# Side-chain swaps in a nanobody designed against a bacterial ABM domain-containing protein

Target, a bacterial ABM domain-containing protein: MFFHVTQTSRRRKPMVYLQITLQISPANRPAAADVYKRYKAPFLEKVVGAKSKELLVRDEDVQVLHGFDTAQQANAYLKSDLFTADVVSALKPLLDAAPEVRIYQAA

Starting nanobody (VHH), numbered sequentially along the chain: QLQLVESGGGLVQAGGSMRLSCAASGTYVMFGSGWHRQAPGKQRELVAKIEAGRTTYDDSVKGRFTISRDNTKNTVYLQMNSLKVEDTAVYYCAARFFRPGSPEYWGQGTQVTVSS

Every structure and effect on binding described here comes from computation rather than experiment.

## Step 1: glutamate in place of Pro100

The variant with glutamate in place of Pro100, in the binder's CDR3 loop, is predicted to bind the target worse. Proline rests against target Leu78 and Ile103, whereas the variant cannot be placed reliably. A carboxylate probably suits these nonpolar neighbours poorly, and losing the ring may loosen the loop. The starting design remains the parent.

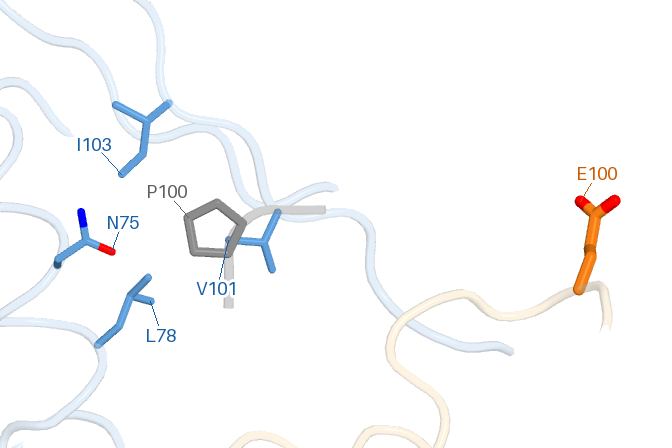
Glutamate (orange) in place of Pro100 (gray), overlaid on the parent's pose, with target Leu78, Val101 and Ile103 (blue). The close-ups each come from a single predicted structure, whose polar contacts are dashed; a bond that most other predictions lack is treated as absent in the text.

## Step 2: lysine in place of Phe31

Predicted engagement of the target wanes sharply with lysine in place of Phe31 in CDR1. The phenyl ring lies against target Ala98 and Pro99, and no dependable binding arrangement emerges with lysine. The cost of bringing a charge onto this nonpolar patch is a plausible cause. Phe31 stays.

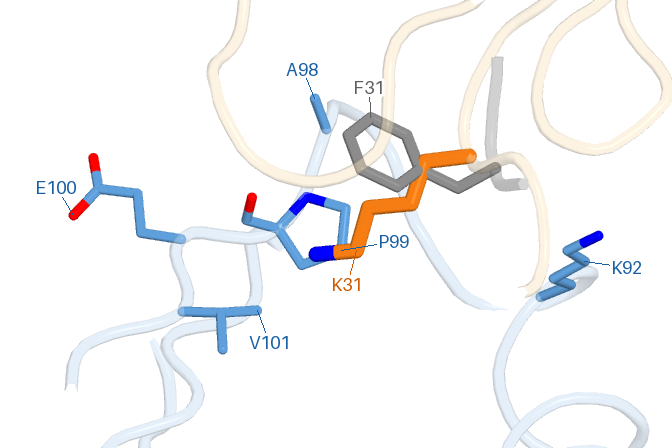
Lysine in place of Phe31, overlaid on the parent's pose, with target Lys92, Ala98 and Pro99.

## Step 3: tryptophan in place of Phe98

The result of tryptophan in place of Phe98 in CDR3 is improved predicted binding. Phenylalanine contacts target Phe83, Val88 and Pro99. Tryptophan keeps these partners and also reaches target Ile20, Leu22 and Leu95, suggesting that the larger indole ring fills a hydrophobic pocket more completely. This variant becomes the parent.

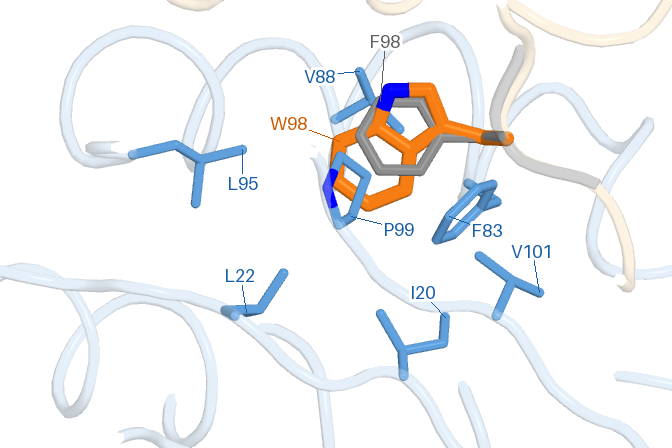
Tryptophan in place of Phe98, with target Ile20, Leu22, Phe83, Val88, Leu95 and Pro99.

## Step 4: asparagine in place of Trp98

For modelled binding, asparagine in place of Trp98 is very harmful. The parent's indole sits among target Ile20, Leu22, Phe83 and their nonpolar neighbours, while the variant has no well-defined position on the target. A short, polar amide would presumably leave much of this pocket empty. Trp98 is retained.

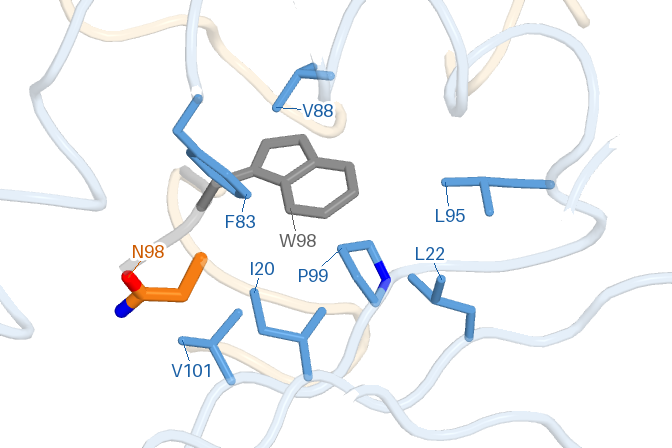
Asparagine in place of Trp98, overlaid on the parent's pose, with target Ile20, Leu22, Phe83 and Val88.

## Step 5: glutamate in place of Pro100, asparagine in place of Ser102

The CDR3 variant with glutamate in place of Pro100 and asparagine in place of Ser102 is predicted to bind far worse. In the parent, proline meets target Leu78 and Ile103, and serine only grazes target Pro99, Glu100 and Val101. The variant yields no trustworthy complex. Glutamate is suspect after step 1, but this comparison cannot separate the swaps. Neither is kept.

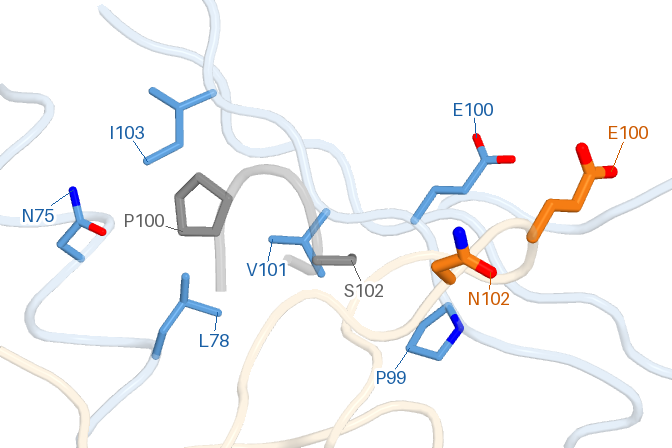
Glutamate in place of Pro100 and asparagine in place of Ser102, overlaid on the parent's pose, with target Leu78, Pro99 and Ile103.

## Step 6: leucine in place of Ala52

Computed engagement of the target intensifies with leucine in place of Ala52 in CDR2. Alanine only brushes target Leu95, Asp96 and Ala97, whereas leucine settles against Leu95 and Ala97. Binder Arg54 also gains a hydrogen bond to the backbone of target Leu95. The longer nonpolar side chain appears to seat CDR2 more snugly on this target loop, and it is carried forward.

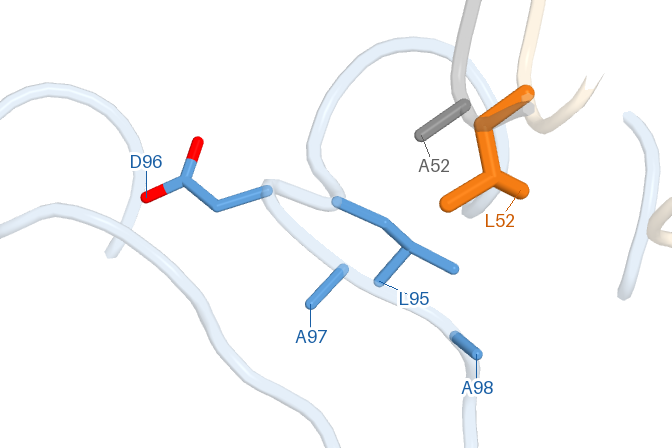
Leucine in place of Ala52, with target Leu95, Asp96 and Ala97.

## Step 7: glutamate in place of Pro100, asparagine in place of Ser102, with Leu52 present

On the new parent, glutamate in place of Pro100 with asparagine in place of Ser102 again gives much poorer predicted binding. The swaps remove the ring that lies on target Leu78 and Ile103 and a serine that skims target Pro99 and Val101, leaving the binder's placement uncertain. Better packing in CDR2 apparently cannot compensate, and the parent is unchanged.

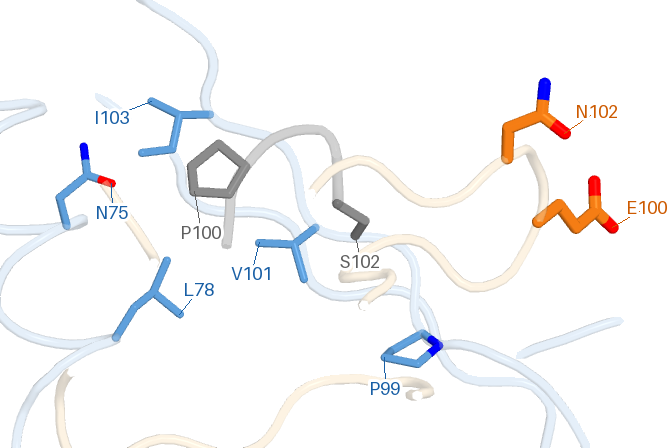
Glutamate in place of Pro100 and asparagine in place of Ser102, overlaid on the parent's pose, with target Leu78, Pro99, Val101 and Ile103.

## Step 8: asparagine in place of Ser102

For predicted binding, asparagine in place of Ser102 is essentially inconsequential by itself. Where serine lightly touches target Pro99 and Val101, the amide hydrogen-bonds to their backbone. These bonds may only repay the cost of giving up bonds to water. The swap is not adopted here, and its neutrality points to glutamate as the main liability in steps 5 and 7.

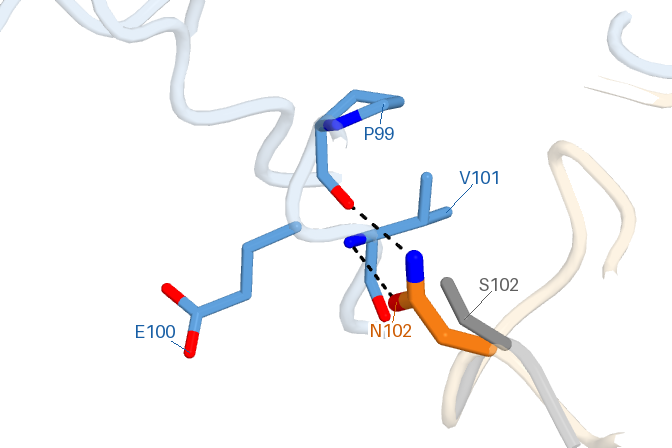
Asparagine in place of Ser102, with target Pro99, Glu100 and Val101.

## Step 9: alanine in place of Val29, asparagine in place of Ser102

The variant with alanine in place of Val29 in CDR1 and asparagine in place of Ser102 is predicted to bind better. Valine contacts target Thr84, while alanine meets both Thr84 and Val88, perhaps because its small size allows a closer approach. Asparagine again bonds to the backbone of target Pro99 and Val101. Since asparagine alone is neutral on this parent, the gain probably comes from adding alanine. Both swaps enter the parent.

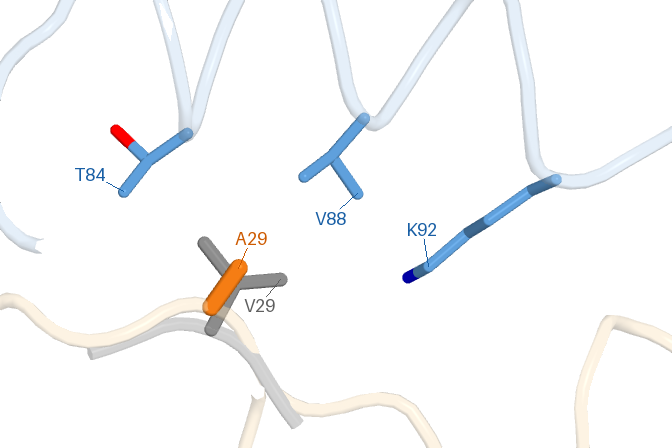
Alanine in place of Val29, with target Thr84, Val88 and Lys92.

## Step 10: methionine in place of Pro100

Modelled engagement falls steeply with methionine in place of Pro100. Proline now nestles against target Leu78, Val101 and Ile103, and the variant finds no convincing fit. Because methionine is nonpolar, charge cannot be the whole difficulty at this position. Proline's compact shape or backbone restraint probably matters, and it stays.

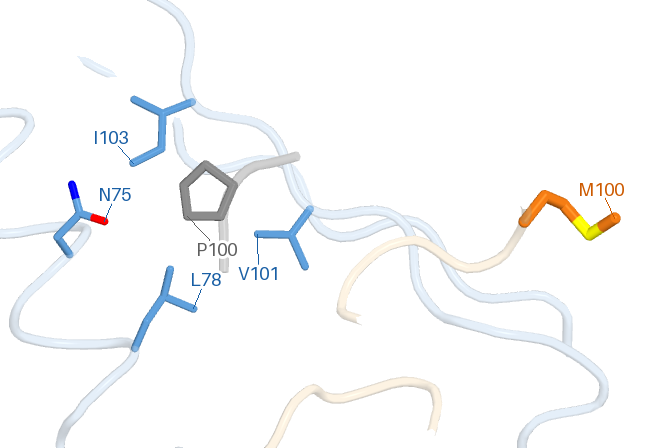
Methionine in place of Pro100, overlaid on the parent's pose, with target Leu78, Val101 and Ile103.

## Step 11: alanine in place of Leu52, arginine in place of Gly53

The net effect of alanine in place of Leu52 and arginine in place of Gly53, both in CDR2, is poorer predicted binding. Glycine has no lasting target partner. Arginine lies against target Pro93, hydrogen-bonds to the backbone of Pro93 and Leu95, and forms a salt bridge with Asp96. Alanine keeps leucine's partners, target Leu95 and Ala97, and adds Asp96.

Elsewhere, binder Thr27 gains contact with target Lys79, but binder Arg54 loses its bond to the target's Leu95 backbone. The added contacts do not explain the decline. Step 6 suggests that losing leucine contributes, although arginine's own effect is unknown. Both swaps are dropped.

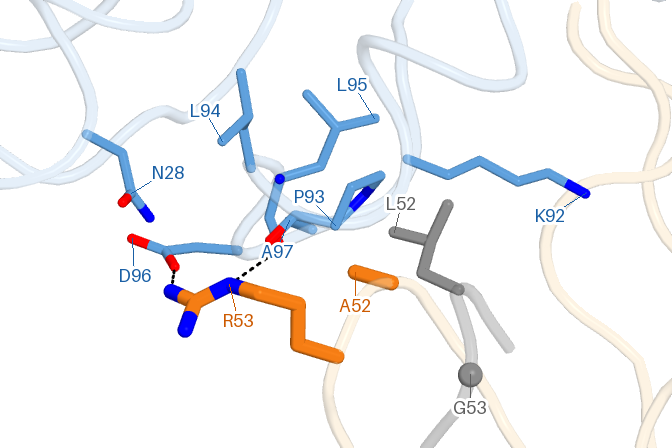
Alanine in place of Leu52 and arginine in place of Gly53, with target Pro93, Leu95, Asp96 and Ala97.

## Step 12: alanine in place of Pro100

For computed binding, alanine in place of Pro100 is severely harmful. Without the ring against target Leu78, Val101 and Ile103, the complex cannot be modelled with confidence. Small, long nonpolar and charged replacements all fare poorly, which supports the inference that proline shapes CDR3 as well as touching the target. The parent keeps Pro100.

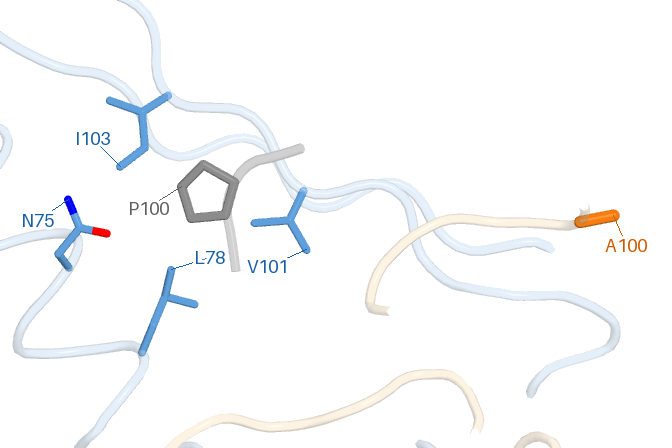
Alanine in place of Pro100, overlaid on the parent's pose, with target Leu78, Val101 and Ile103.

## Step 13: phenylalanine in place of Trp98

The variant with phenylalanine in place of Trp98 is expected to bind worse. The smaller ring holds on to target Phe83, Val88 and Pro99 but gives up its packing with Ile20, Leu22 and Leu95. This mirrors step 3 and suggests that the indole's reach still matters after the intervening swaps. Trp98 remains.

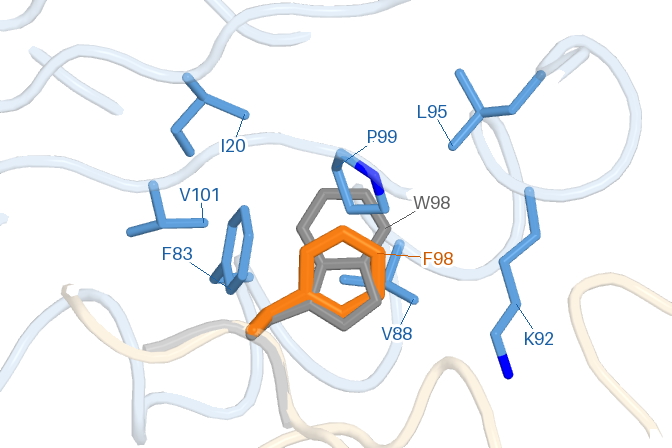
Phenylalanine in place of Trp98, with target Ile20, Phe83, Val88, Leu95 and Pro99.

## Step 14: isoleucine in place of Ala29, lysine in place of Arg54

Predicted engagement wanes with isoleucine in place of Ala29 in CDR1 and lysine in place of Arg54 in CDR2. Like alanine, isoleucine contacts target Thr84 and Val88, and binder Thr27 picks up target Lys79. Arginine's hydrogen bonds to the backbone of target Leu95 and Asp96 give way to a glancing contact between lysine and Asp96. Either the lost bonds or the added bulk at position 29 could be responsible. Neither swap is kept.

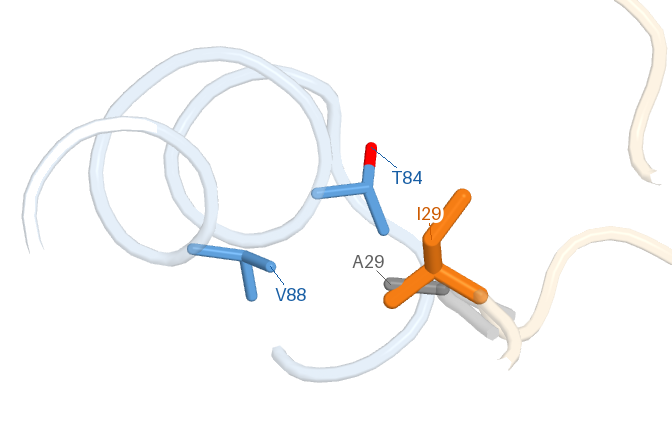
Isoleucine in place of Ala29, with target Thr84 and Val88.

## Step 15: phenylalanine in place of Tyr28

The outcome of phenylalanine in place of Tyr28 in CDR1 is much poorer modelled binding. Tyrosine leans on target Leu78 and Lys79. In the variant, the binder shifts and phenylalanine makes no consistent contact. The missing hydroxyl seems important, yet the parent's contacts do not show why: Tyr28 hydrogen-bonds to target Asn75 in the starting design, but that bond is not evident in the parent. Tyr28 stays.

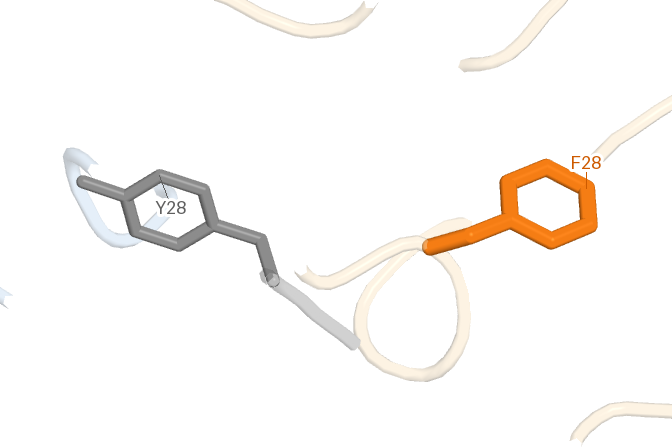
Phenylalanine in place of Tyr28, with the parent overlaid on the new pose and no target residue near enough to draw.

## Step 16: lysine in place of Tyr28

For predicted binding, lysine in place of Tyr28 is harmful. Packing against target Leu78 and Lys79 is replaced by a faint touch on Thr84, and binder Ala29 loses target Val88. Binder Arg54 gains a salt bridge with target Asp96, and binder Arg99 gains contact with target Lys79. These gains may be why the decline is milder than with phenylalanine. The swap is discarded.

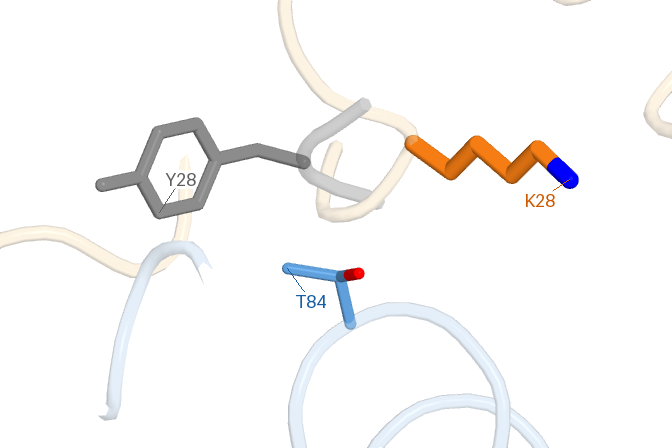
Lysine in place of Tyr28, with the parent overlaid on the new pose and target Thr84 shown.

## Step 17: histidine in place of Arg54, tyrosine in place of Trp98

The variant with histidine in place of Arg54 and tyrosine in place of Trp98 is predicted to bind far worse. Its position on the target is unresolved. Histidine may be too short to reproduce arginine's bonds to the backbone of target Leu95 and Asp96. Tyrosine would bring a smaller ring and a polar hydroxyl into the pocket around target Ile20, Leu22 and Phe83. Neither swap is tested alone, and neither is kept.

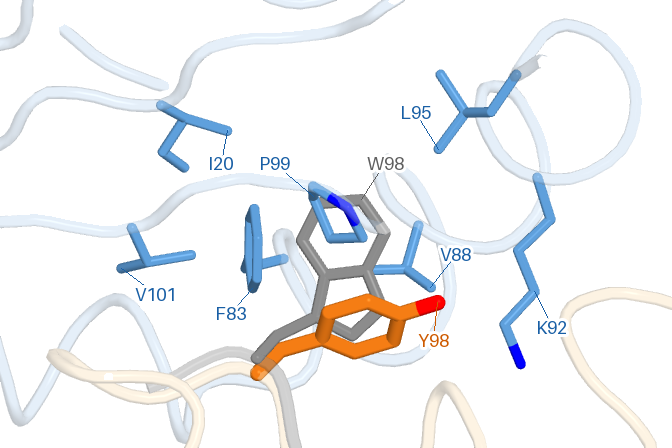
Tyrosine in place of Trp98, overlaid on the parent's pose, with target Ile20, Phe83, Val88 and Leu95.

## Step 18: arginine in place of Tyr28, tyrosine in place of Phe31

Computed engagement weakens greatly with arginine in place of Tyr28 and tyrosine in place of Phe31. Arginine gives up the packing against target Leu78 and Lys79 and scarcely reaches Thr84, while binder Ala29 loses target Val88. Tyrosine at position 31 preserves the contacts with target Ala98 and Pro99. The resemblance to step 16 casts suspicion on position 28, though a cost from Tyr31 cannot be excluded. The parent stands.

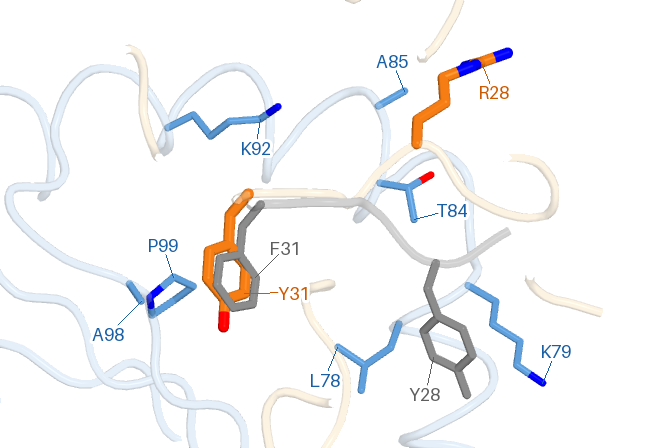
Arginine in place of Tyr28 and tyrosine in place of Phe31, with target Leu78, Lys79, Thr84, Ala98 and Pro99.

## Step 19: isoleucine in place of Phe31

Isoleucine in place of Phe31 leaves predicted binding essentially unaffected. Both side chains cover target Ala98 and Pro99. Together with the lysine result in step 2, this suggests that the patch calls for a nonpolar partner, which need not be aromatic. The parent keeps Phe31.

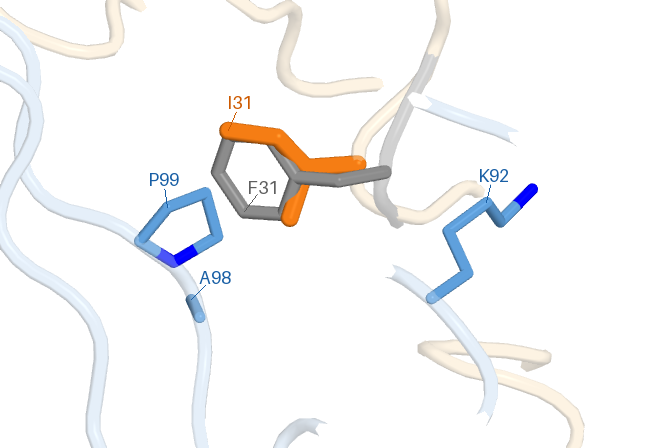
Isoleucine in place of Phe31, with target Lys92, Ala98 and Pro99.

## The resulting design and what the predictions favor

The best design is the parent established in step 9: QLQLVESGGGLVQAGGSMRLSCAASGTYAMFGSGWHRQAPGKQRELVAKIELGRTTYDDSVKGRFTISRDNTKNTVYLQMNSLKVEDTAVYYCAARFWRPGNPEYWGQGTQVTVSS

It carries alanine in place of Val29, leucine in place of Ala52, tryptophan in place of Phe98 and asparagine in place of Ser102. It is predicted to bind far better than the starting nanobody, and its interface is modelled with confidence.

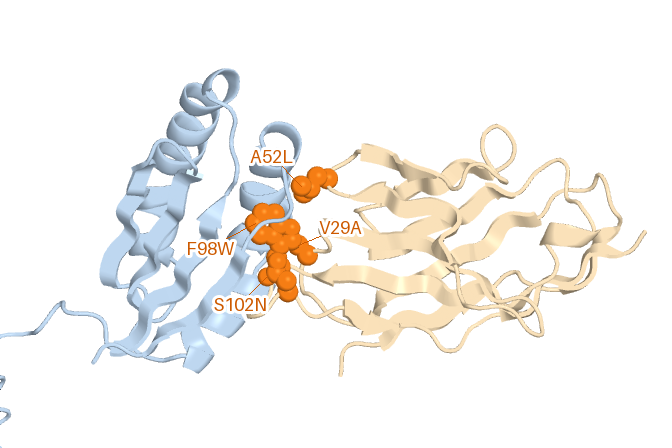
The whole final complex, with the target pale blue, the binder pale orange and the side chains that differ from the start as orange spheres.

The predictions favor a binder that covers this target's nonpolar surface with closely fitting side chains. In CDR3, that means tryptophan at position 98, reaching target Ile20 and Leu22, and proline at position 100 against target Leu78, Val101 and Ile103. Binder Gly101 pairs its backbone with that of target Val101, though no swap tests it. Serine and asparagine do about equally well at position 102.

In CDR1, the favored residues are tyrosine at position 28 against target Leu78 and Lys79, probably a small side chain at 29 against target Thr84 and Val88, and phenylalanine or isoleucine at 31 over target Ala98 and Pro99. In CDR2, leucine at 52 suits target Leu95 and Ala97. Binder Arg54 bonds to the backbone of the same loop, although its contribution is never isolated.

The predictions argue against replacing binder Pro100 or Tyr28, shrinking Trp98, or putting lysine at position 31. They also caution against valuing a swap for its new hydrogen bonds or salt bridges alone, since the clearest computed gains accompany better nonpolar fit.